Designing a minibinder against a bacterial PqqD family protein

The binder covers a stretch of the target's β-strands, which offer backbone hydrogen bonds and a mix of nonpolar and charged side chains, and it reaches toward the neighboring helices. The target is a bacterial PqqD family protein, possibly a single domain of it.

Target sequence: MKLRWPLRRRTQGSYVRSSDVSVARHGDRVVLMDLAGEQFYSLDQVAGRIWDLLAEPATPAALAERIAEEFDAPVETIRGDVAECLAGLERDGLVRAR

Starting binder, 91 residues: MIEIYNLNEFKKKHPEIVEEAADIMLDLLDKYEDEDEIIEKFFKKFLKNIDKSLPEEVIEILFIMAIAIGIYRKFGKPTEIDFDIDFSDLN

Structure prediction before any mutation:
């Protein structure tokens, strides 16, 4: 009899933007504003594009594929960057897993 | 990739800028309706009072903060603010 390994809960498939985040745009700069938490987050070009793609729910894998295509970069390199960006955004309450 | 600018930390470092700039922005929002005119007038007043030895990135963030706070005080929480102003014209 094979022991089924206890399923590790998948923590999330898709990410979505938090509803309390305001955005300021000036030139190429994207600034997320959590006015309730009194914090401002300046995003670089890649992080800003990740935020824009999250106008619709998206998985880290889908984000990585789109970012790699748009920046003409290896998806393997981009996967780590996307995961790190999403982890930071989630830690600060700007996105959430659903 | 993401730089975090905490409003309370900026208030500690730049206490007069945040409140004075927000009041100026609110006054301009009361007097004018054209968004581009409001932002240009605010920019001129803002730079008159800002410590220009600060890094340009910090000056830009303070500018955005003041606009956002002023708009929030008059209209409530904004969804998105979009403007284009040339910081290089001030020096």
């Amino acid at each position: 009899m094979k022991l089924r390994w206890p399923l590790r809960r998948r923590t999330q498939g898709s990410y979505v933007r938090s509803s309390d985040v305001s955005v300021a745009r000036h030139g190429d700069r994207v600034v997320l504003m959590d006015l309730a938490g009194e914090q401002f987050y300046s995003l670089d070009q890649v992080a800003g594009r990740i935020w824009d793609l999250l106008a619709e729910p998206a998985t880290p894998a889908a984000l990585a594929e789109r970012i790699a295509e748009e920046f003409d970069a290896p998806v393997e390199t981009i996967r780590g960057d996307v995961a790190e960006c999403l982890a930071g955004l989630e830690r600060d309450g700007l996105v959430r897993a659903r | 990739m993401i730089e975090i600018y905490n409003l309370n930390e900026f208030k500690k470092k730049h206490p007069e800028i945040v409140e004075e700039a927000a009041d100026i922005m609110l006054d301009l929002l009361d007097k004018y309706e054209d968004e581009d005119e409001i932002i240009e007038k605010f920019f001129k007043k803002f730079l008159k009072n800002i410590d220009k030895s600060l890094p340009e990135e910090v000056i830009e963030i303070l500018f955005i903060m003041a606009i956002a706070i002023g708009i929030y005080r008059k209209f409530g929480k904004p969804t998105e603010i979009d403007f284009d102003i040339d910081f290089s014209d001030l020096n």

All structures and effects on binding described here come from computational prediction, not from laboratory measurement. Each step alters the current lead, the best design so far, and is judged against it.

What happens with Glu60→Arg and Met65→Phe, both in the binder's fourth helix?

Result: The design ranks lower, and the lead stays. Glu60 had a hydrogen bond to target His26 and a salt bridge to target Arg29, while Met65 lay against target Phe40. An arginine might repel Arg29, but the variant cannot be placed reliably, so this is conjecture.

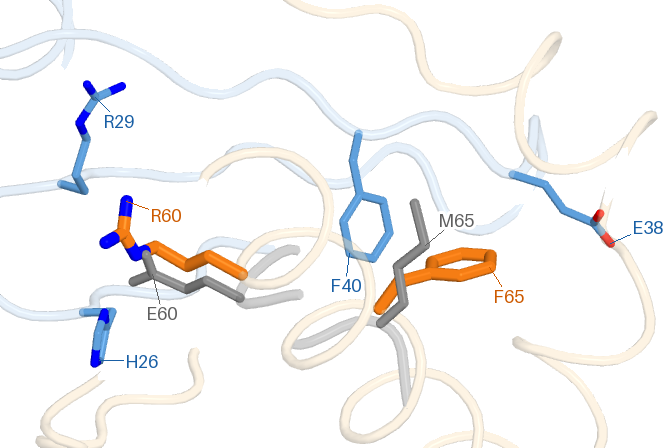
Glu60→Arg and Met65→Phe near target His26, Arg29 and Phe40, with old side chains gray, new ones orange and target residues blue. Each close-up shows one of several predicted models, with close polar atoms joined by dashes; the text counts only contacts that most of the models share.

How do Lys77→Thr, in a loop, and Glu80→Asp, in the binder's second strand, fare?

Result: They are predicted to be neutral and are not kept. Thr77 lacks the lysine's salt bridge to target Asp20. The shorter Asp80 loses the bridge to target Arg25 but hydrogen-bonds to the backbone of target Val23. Neither bridge seems essential.

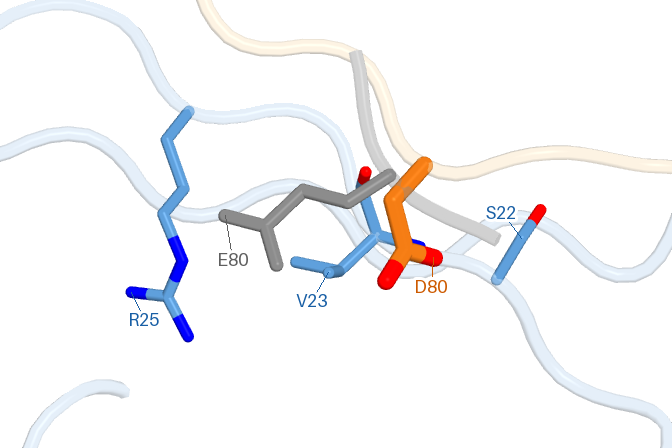
Glu80→Asp beside target Ser22, Val23 and Arg25.

What about Glu80→Lys with Phe83→Trp, both in that strand?

Result: Computed binding goes down. Lysine puts a positive charge where glutamate paired with target Arg25, and tryptophan enlarges a ring that rested on target His26. Either could be responsible, and the modelled arrangement is too uncertain to say.

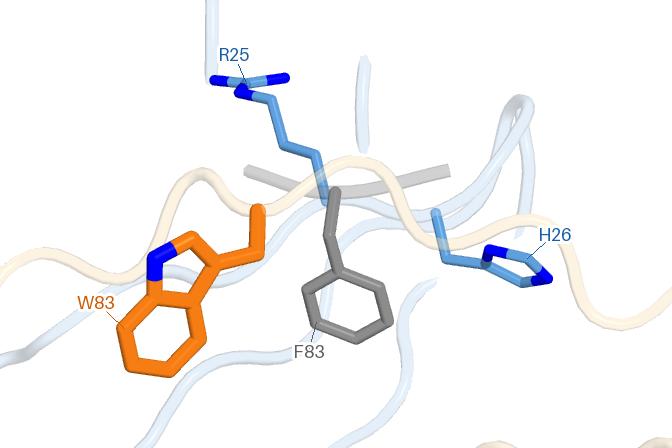
Phe83→Trp beside target Arg25 and His26.

Where do Asp84→Glu and Phe87→Tyr, in the binder's tail, leave the design?

Result: It ranks lower. Position 84 still only grazes the target, and either ring at 87 lies against target His26, so local contacts explain little. Farther away, some contacts form while binder Met1 and Leu7 lose backbone hydrogen bonds.

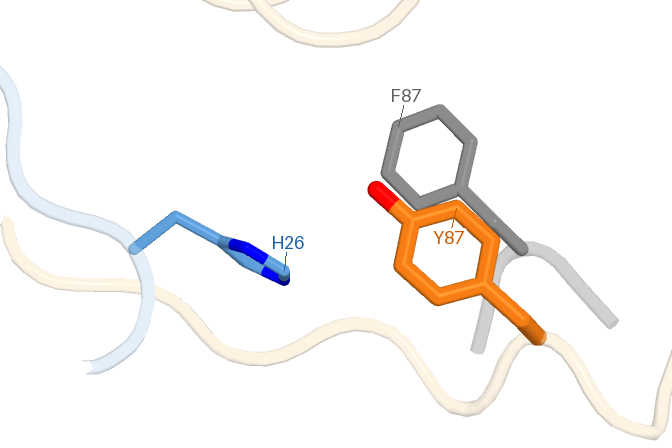
Phe87→Tyr at target His26, with the old binder laid onto the new pose.

Suppose Glu57→Arg, in the fourth helix, comes with Phe83→Leu. What follows?

Result: The ranking is about the same, and the lead stays. Arg57 brings a like charge near target Arg29, while Leu83 preserves the backbone bond to target Arg25 and the packing on His26. The binder shifts, moving its Ile2 toward target Val46, Ala47 and Asp81.

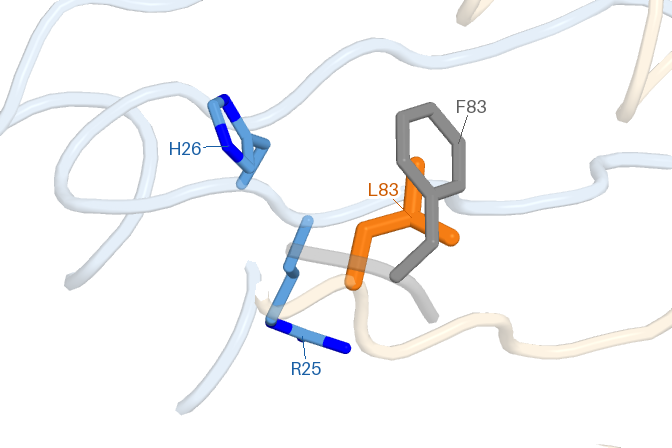
Phe83→Leu beside target Arg25 and His26.

What do Lys77→Gly and the second-strand change Asp82→Glu do?

Result: Computed binding holds roughly steady, and neither is kept. Glycine gives up the salt bridge to target Asp20, while the longer Glu82 reaches target Arg25. The binder again shifts, bringing its Ile2 against target Ala47, Asp81 and Cys85.

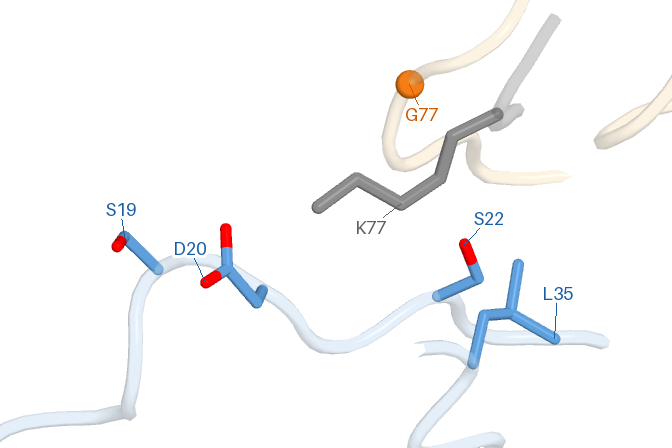
Lys77→Gly near target Asp20, Ser22 and Leu35.

How does the design respond to Ile2→Asn and Glu3→Met in its opening loop?

Result: It ranks higher and becomes the current lead. Ile2 had packed against target Tyr41, Leu43 and Leu89. Asn2 hardly meets the target, but the binder slides so that its Ile4 covers that patch. Glu3 had only a backbone bond to target Ser42, whereas Met3 bonds to the backbone of target Asp44 and settles among Val46, Ala47, Asp81, Glu84 and Cys85. Filling this space between helices with a flexible nonpolar chain plausibly helps, though neither change is tested alone.

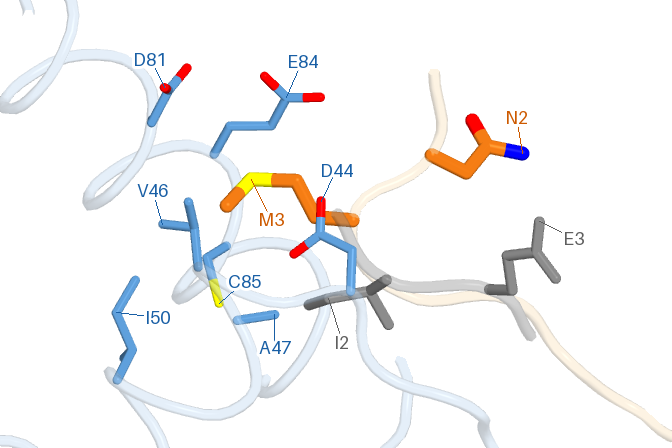
Ile2→Asn and Glu3→Met near target Asp44, Val46, Ala47 and Cys85, with the old binder laid onto the new pose.

What comes of Phe83→Tyr together with Ile85→Leu in the tail?

Result: The pair is predicted to be neutral and is set aside. Both positions keep their backbone bonds, to target Arg25 and His26 respectively. Such bonds need no particular side chain, which may explain the tolerance.

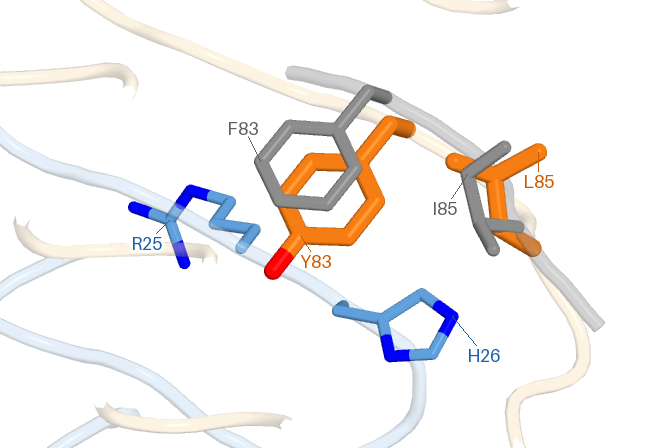
Phe83→Tyr and Ile85→Leu beside target Arg25 and His26.

And if Met3→Lys is combined with Met65→Phe?

Result: Computed binding goes down sharply. Lys3 retains backbone bonding to target Asp44 but loses all of methionine's packing, while Phe65 still touches target Phe40. The cost of burying a charge is a likely cause, although Phe65 may contribute.

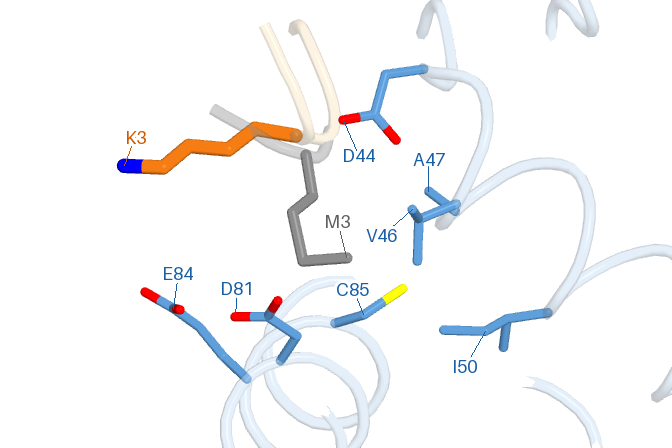
Met3→Lys near target Asp44, Val46, Ala47 and Cys85.

What is the effect of Ile4→Lys and Ile81→Met, one in each binder strand?

Result: The variant ranks lower. Ile4 had lain against target Tyr41, Leu43, Cys85, Gly88 and Leu89. Lys4 instead ends up near the like-charged target Arg29, and binder Met3 loses contacts too. Met81 keeps the isoleucine's contacts, so suspicion falls on lysine as a poor match for a nonpolar patch.

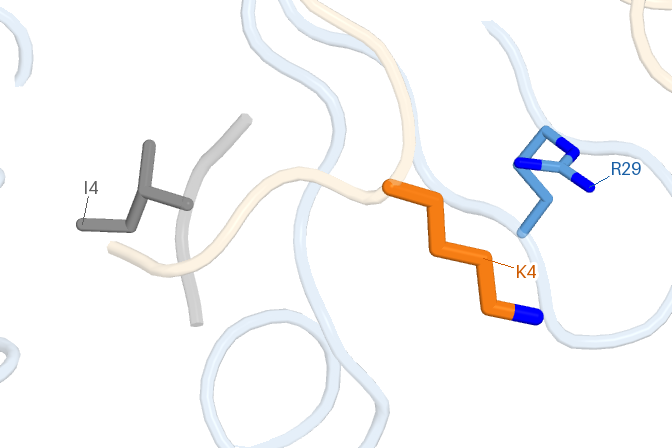
Ile4→Lys with target Arg29, the old binder laid onto the new pose.

How do Tyr5→Val, in the binder's first strand, and Ile85→Val compare with the lead?

Result: They are predicted to be beneficial, and both are carried forward. Val5 keeps the backbone bond to target Ser42, and Val85 adds packing against target His26. Binder Asn6 also gains a hydrogen bond to target Gln39. Valine's preference for strands may help at position 5, but the credit cannot be divided.

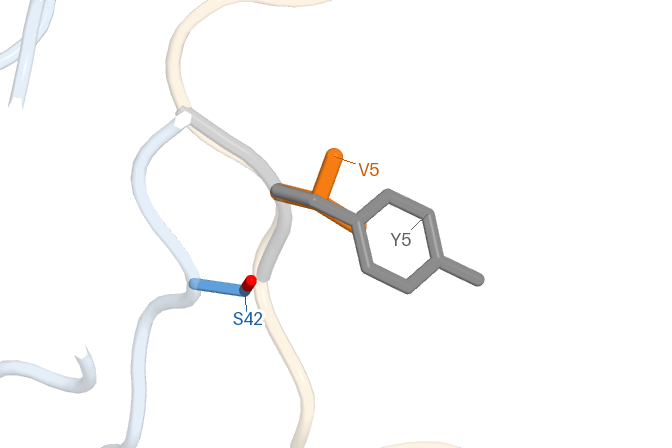
Tyr5→Val beside target Ser42.

What should we expect from Ile4→Leu and the loop change Pro78→Ala?

Result: Computed binding goes down. Leu4 covers most of the same patch but no longer reaches target Cys85, while Ala78 touches target Asp20 as proline did. Isoleucine's branching may fit better, or proline's rigidity may matter.

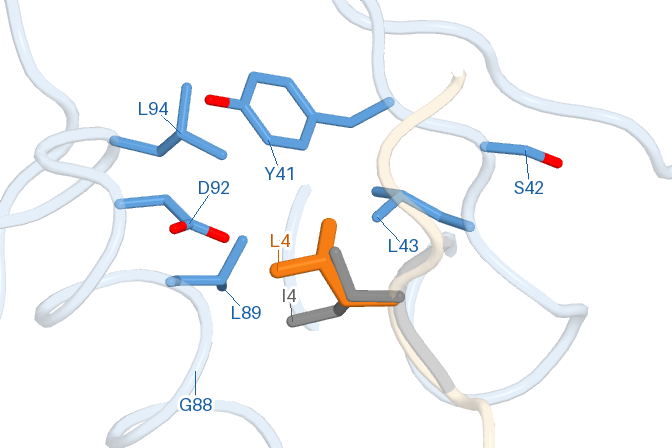
Ile4→Leu among target Tyr41, Leu43, Gly88 and Leu89.

What do Lys11→Tyr and Ile64→Tyr, in the binder's first and fourth helices, bring?

Result: They are predicted to be deleterious. Tyr11 loses the lysine's salt bridge to target Glu38. Tyr64 still packs against target His26, Arg29 and Val31 and adds a hydrogen bond to His26, but binder Glu60 loses its own, so the new bond may be merely an exchange.

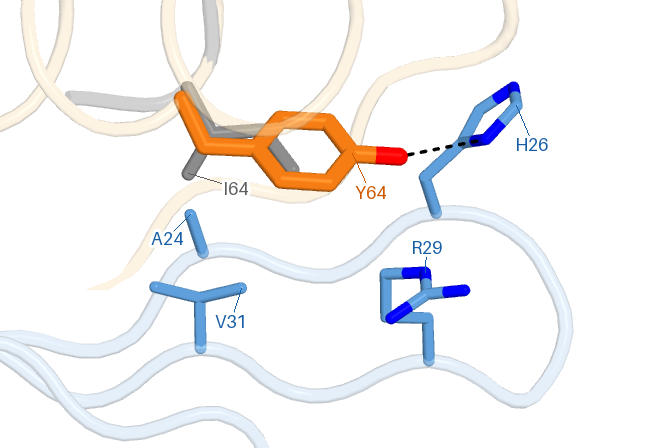
Ile64→Tyr near target His26, Arg29 and Val31.

What happens when Ala68→Leu, in the fourth helix, accompanies Phe83→Leu?

Result: The design ranks far higher and is the new lead. Ala68 reached only target Met33, whereas Leu68 spans target Ala24, Met33 and Phe40. Leu83 keeps the phenylalanine's contacts, and binder Asp82 gains a salt bridge to target Arg25. Since Phe83→Leu was earlier part of a neutral pair, the likelier cause is Leu68 burying more of the target's nonpolar face.

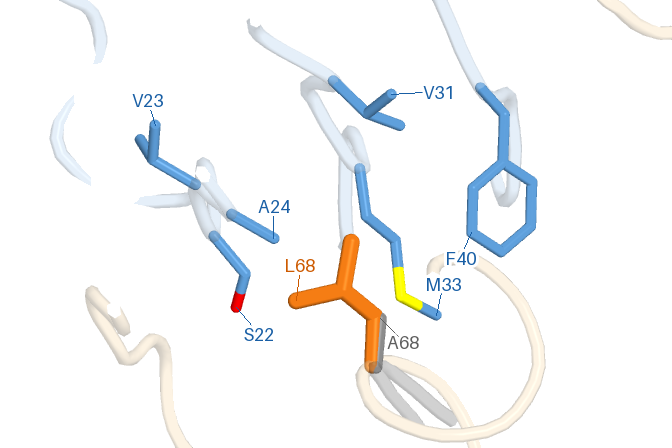
Ala68→Leu among target Ala24, Met33 and Phe40.

How about Lys77→Gly with the reversal Leu83→Phe?

Result: The ranking hardly moves, and the lead stays. Position 77 only skims target Ser22 and Leu35 either way, and Phe83 makes the same contacts as leucine. This supports Leu68 as the main source of the preceding gain.

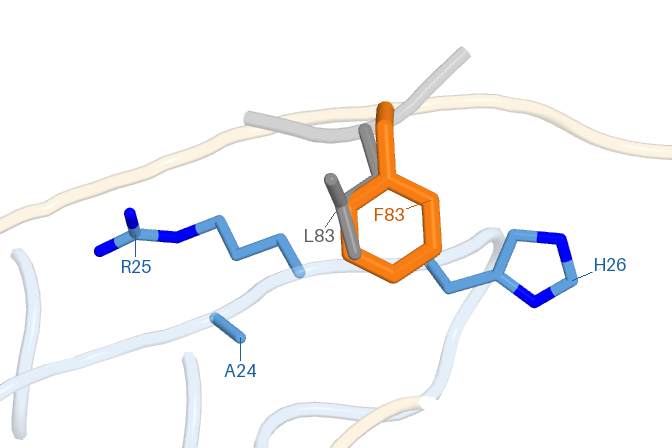
Leu83→Phe beside target Ala24, Arg25 and His26.

Where do Met3→Glu and Leu68→Ala take the design?

Result: It ranks far lower. Glu3 holds on to target Asp44 but loses Val46, Ala47, Asp81 and Cys85, a partly acidic site that probably disfavors another acid. Ala68 no longer reaches target Ala24 or Phe40. Both losses plausibly count, in unknown shares.

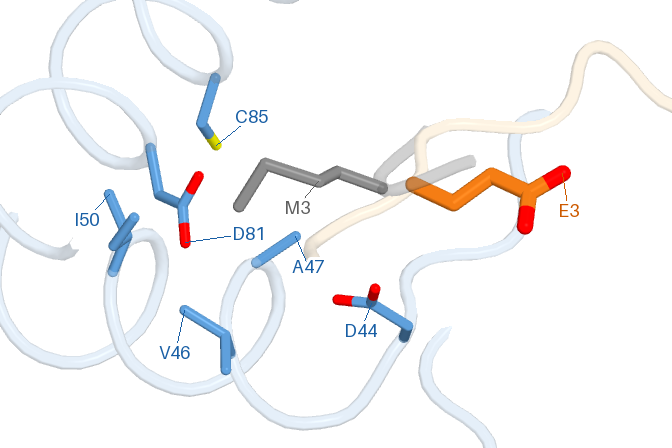
Met3→Glu near target Asp44, Val46, Asp81 and Cys85.

What follows from Met65→Lys and the second-strand change Thr79→Asp?

Result: The pair is predicted to be strongly deleterious. Lys65 still meets target Phe40 but brings a charge to a nonpolar surface. Asp79 loses the backbone bonds that threonine made with target Ser22 and Val23, perhaps because aspartate suits strands poorly. Either could account for the drop.

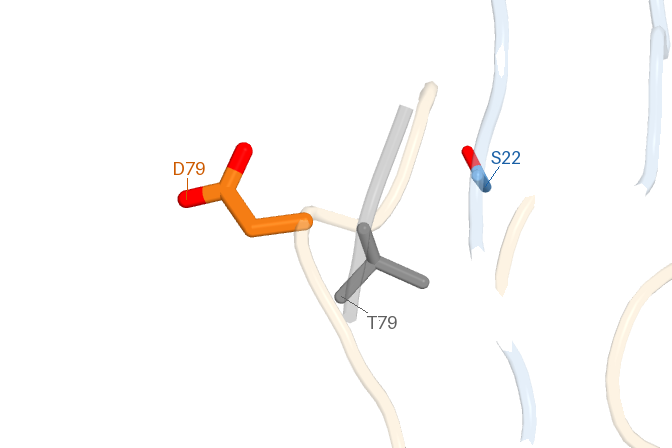
Thr79→Asp beside target Ser22.

How do Met3→Ile and Lys11→Met fare?

Result: Computed binding goes down. Ile3 touches target Asp44, Ala47, Glu84 and Cys85 but misses Val46 and Asp81, suggesting that reach matters as well as nonpolar character. Met11 rests on target Phe40 as lysine did, though losing the charge could also play a part.

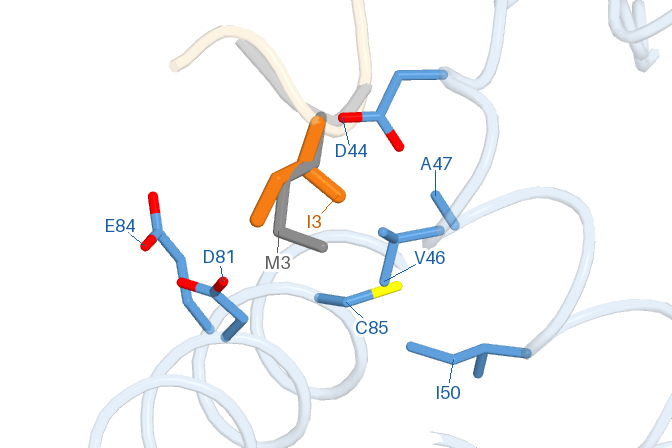
Met3→Ile near target Val46, Ala47, Asp81 and Cys85.

The best design overall carries Ile2→Asn, Glu3→Met, Tyr5→Val, Ala68→Leu, Phe83→Leu and Ile85→Val. It ranks far higher than the start, and its interface is predicted with confidence.

Final sequence: MNMIVNLNEFKKKHPEIVEEAADIMLDLLDKYEDEDEIIEKFFKKFLKNIDKSLPEEVIEILFIMAILIGIYRKFGKPTEIDLDVDFSDLN

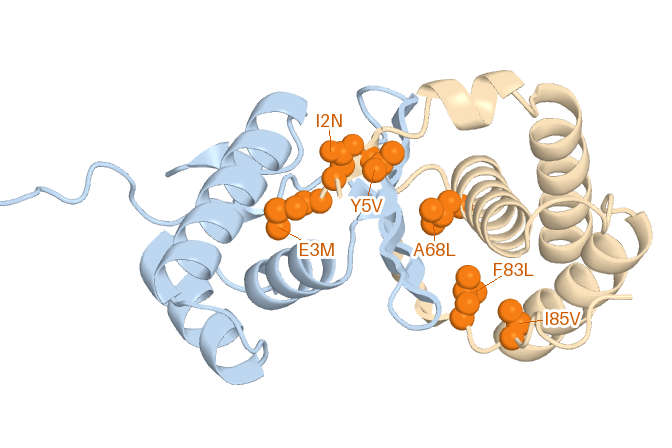
The final complex, with the target pale blue, the binder pale orange and side chains that differ from the start as orange spheres.

So what does this target want from a binder? The predictions favor well-fitted nonpolar side chains at two sites. At the target's helices, they favor a long, flexible methionine at binder position 3, with isoleucine at 4 covering target Tyr41, Leu43, Cys85 and Leu89. On the target's sheet, they favor leucine at binder position 68 across Ala24, Met33 and Phe40, with binder Ile64 and Met65 alongside.

Backbone pairing frames these contacts, joining binder positions 3 to 7 with target Phe40 to Asp44, and binder positions 79 to 83 with target Val23 and Arg25. The favored design has valine at 5 and 85, threonine at 79, and glutamate at 60 facing target His26 and Arg29. Binder position 77 appears tolerant, and 83 accepts leucine, phenylalanine or tyrosine.

Because the changes came in pairs, the warnings are inferences. The predictions argue against charges at binder positions 3, 4 and 65, shorter side chains at 3 and 68, and aspartate at 79. More tentatively, they disfavor positive charges at 60 and 80, opposite the target's arginines.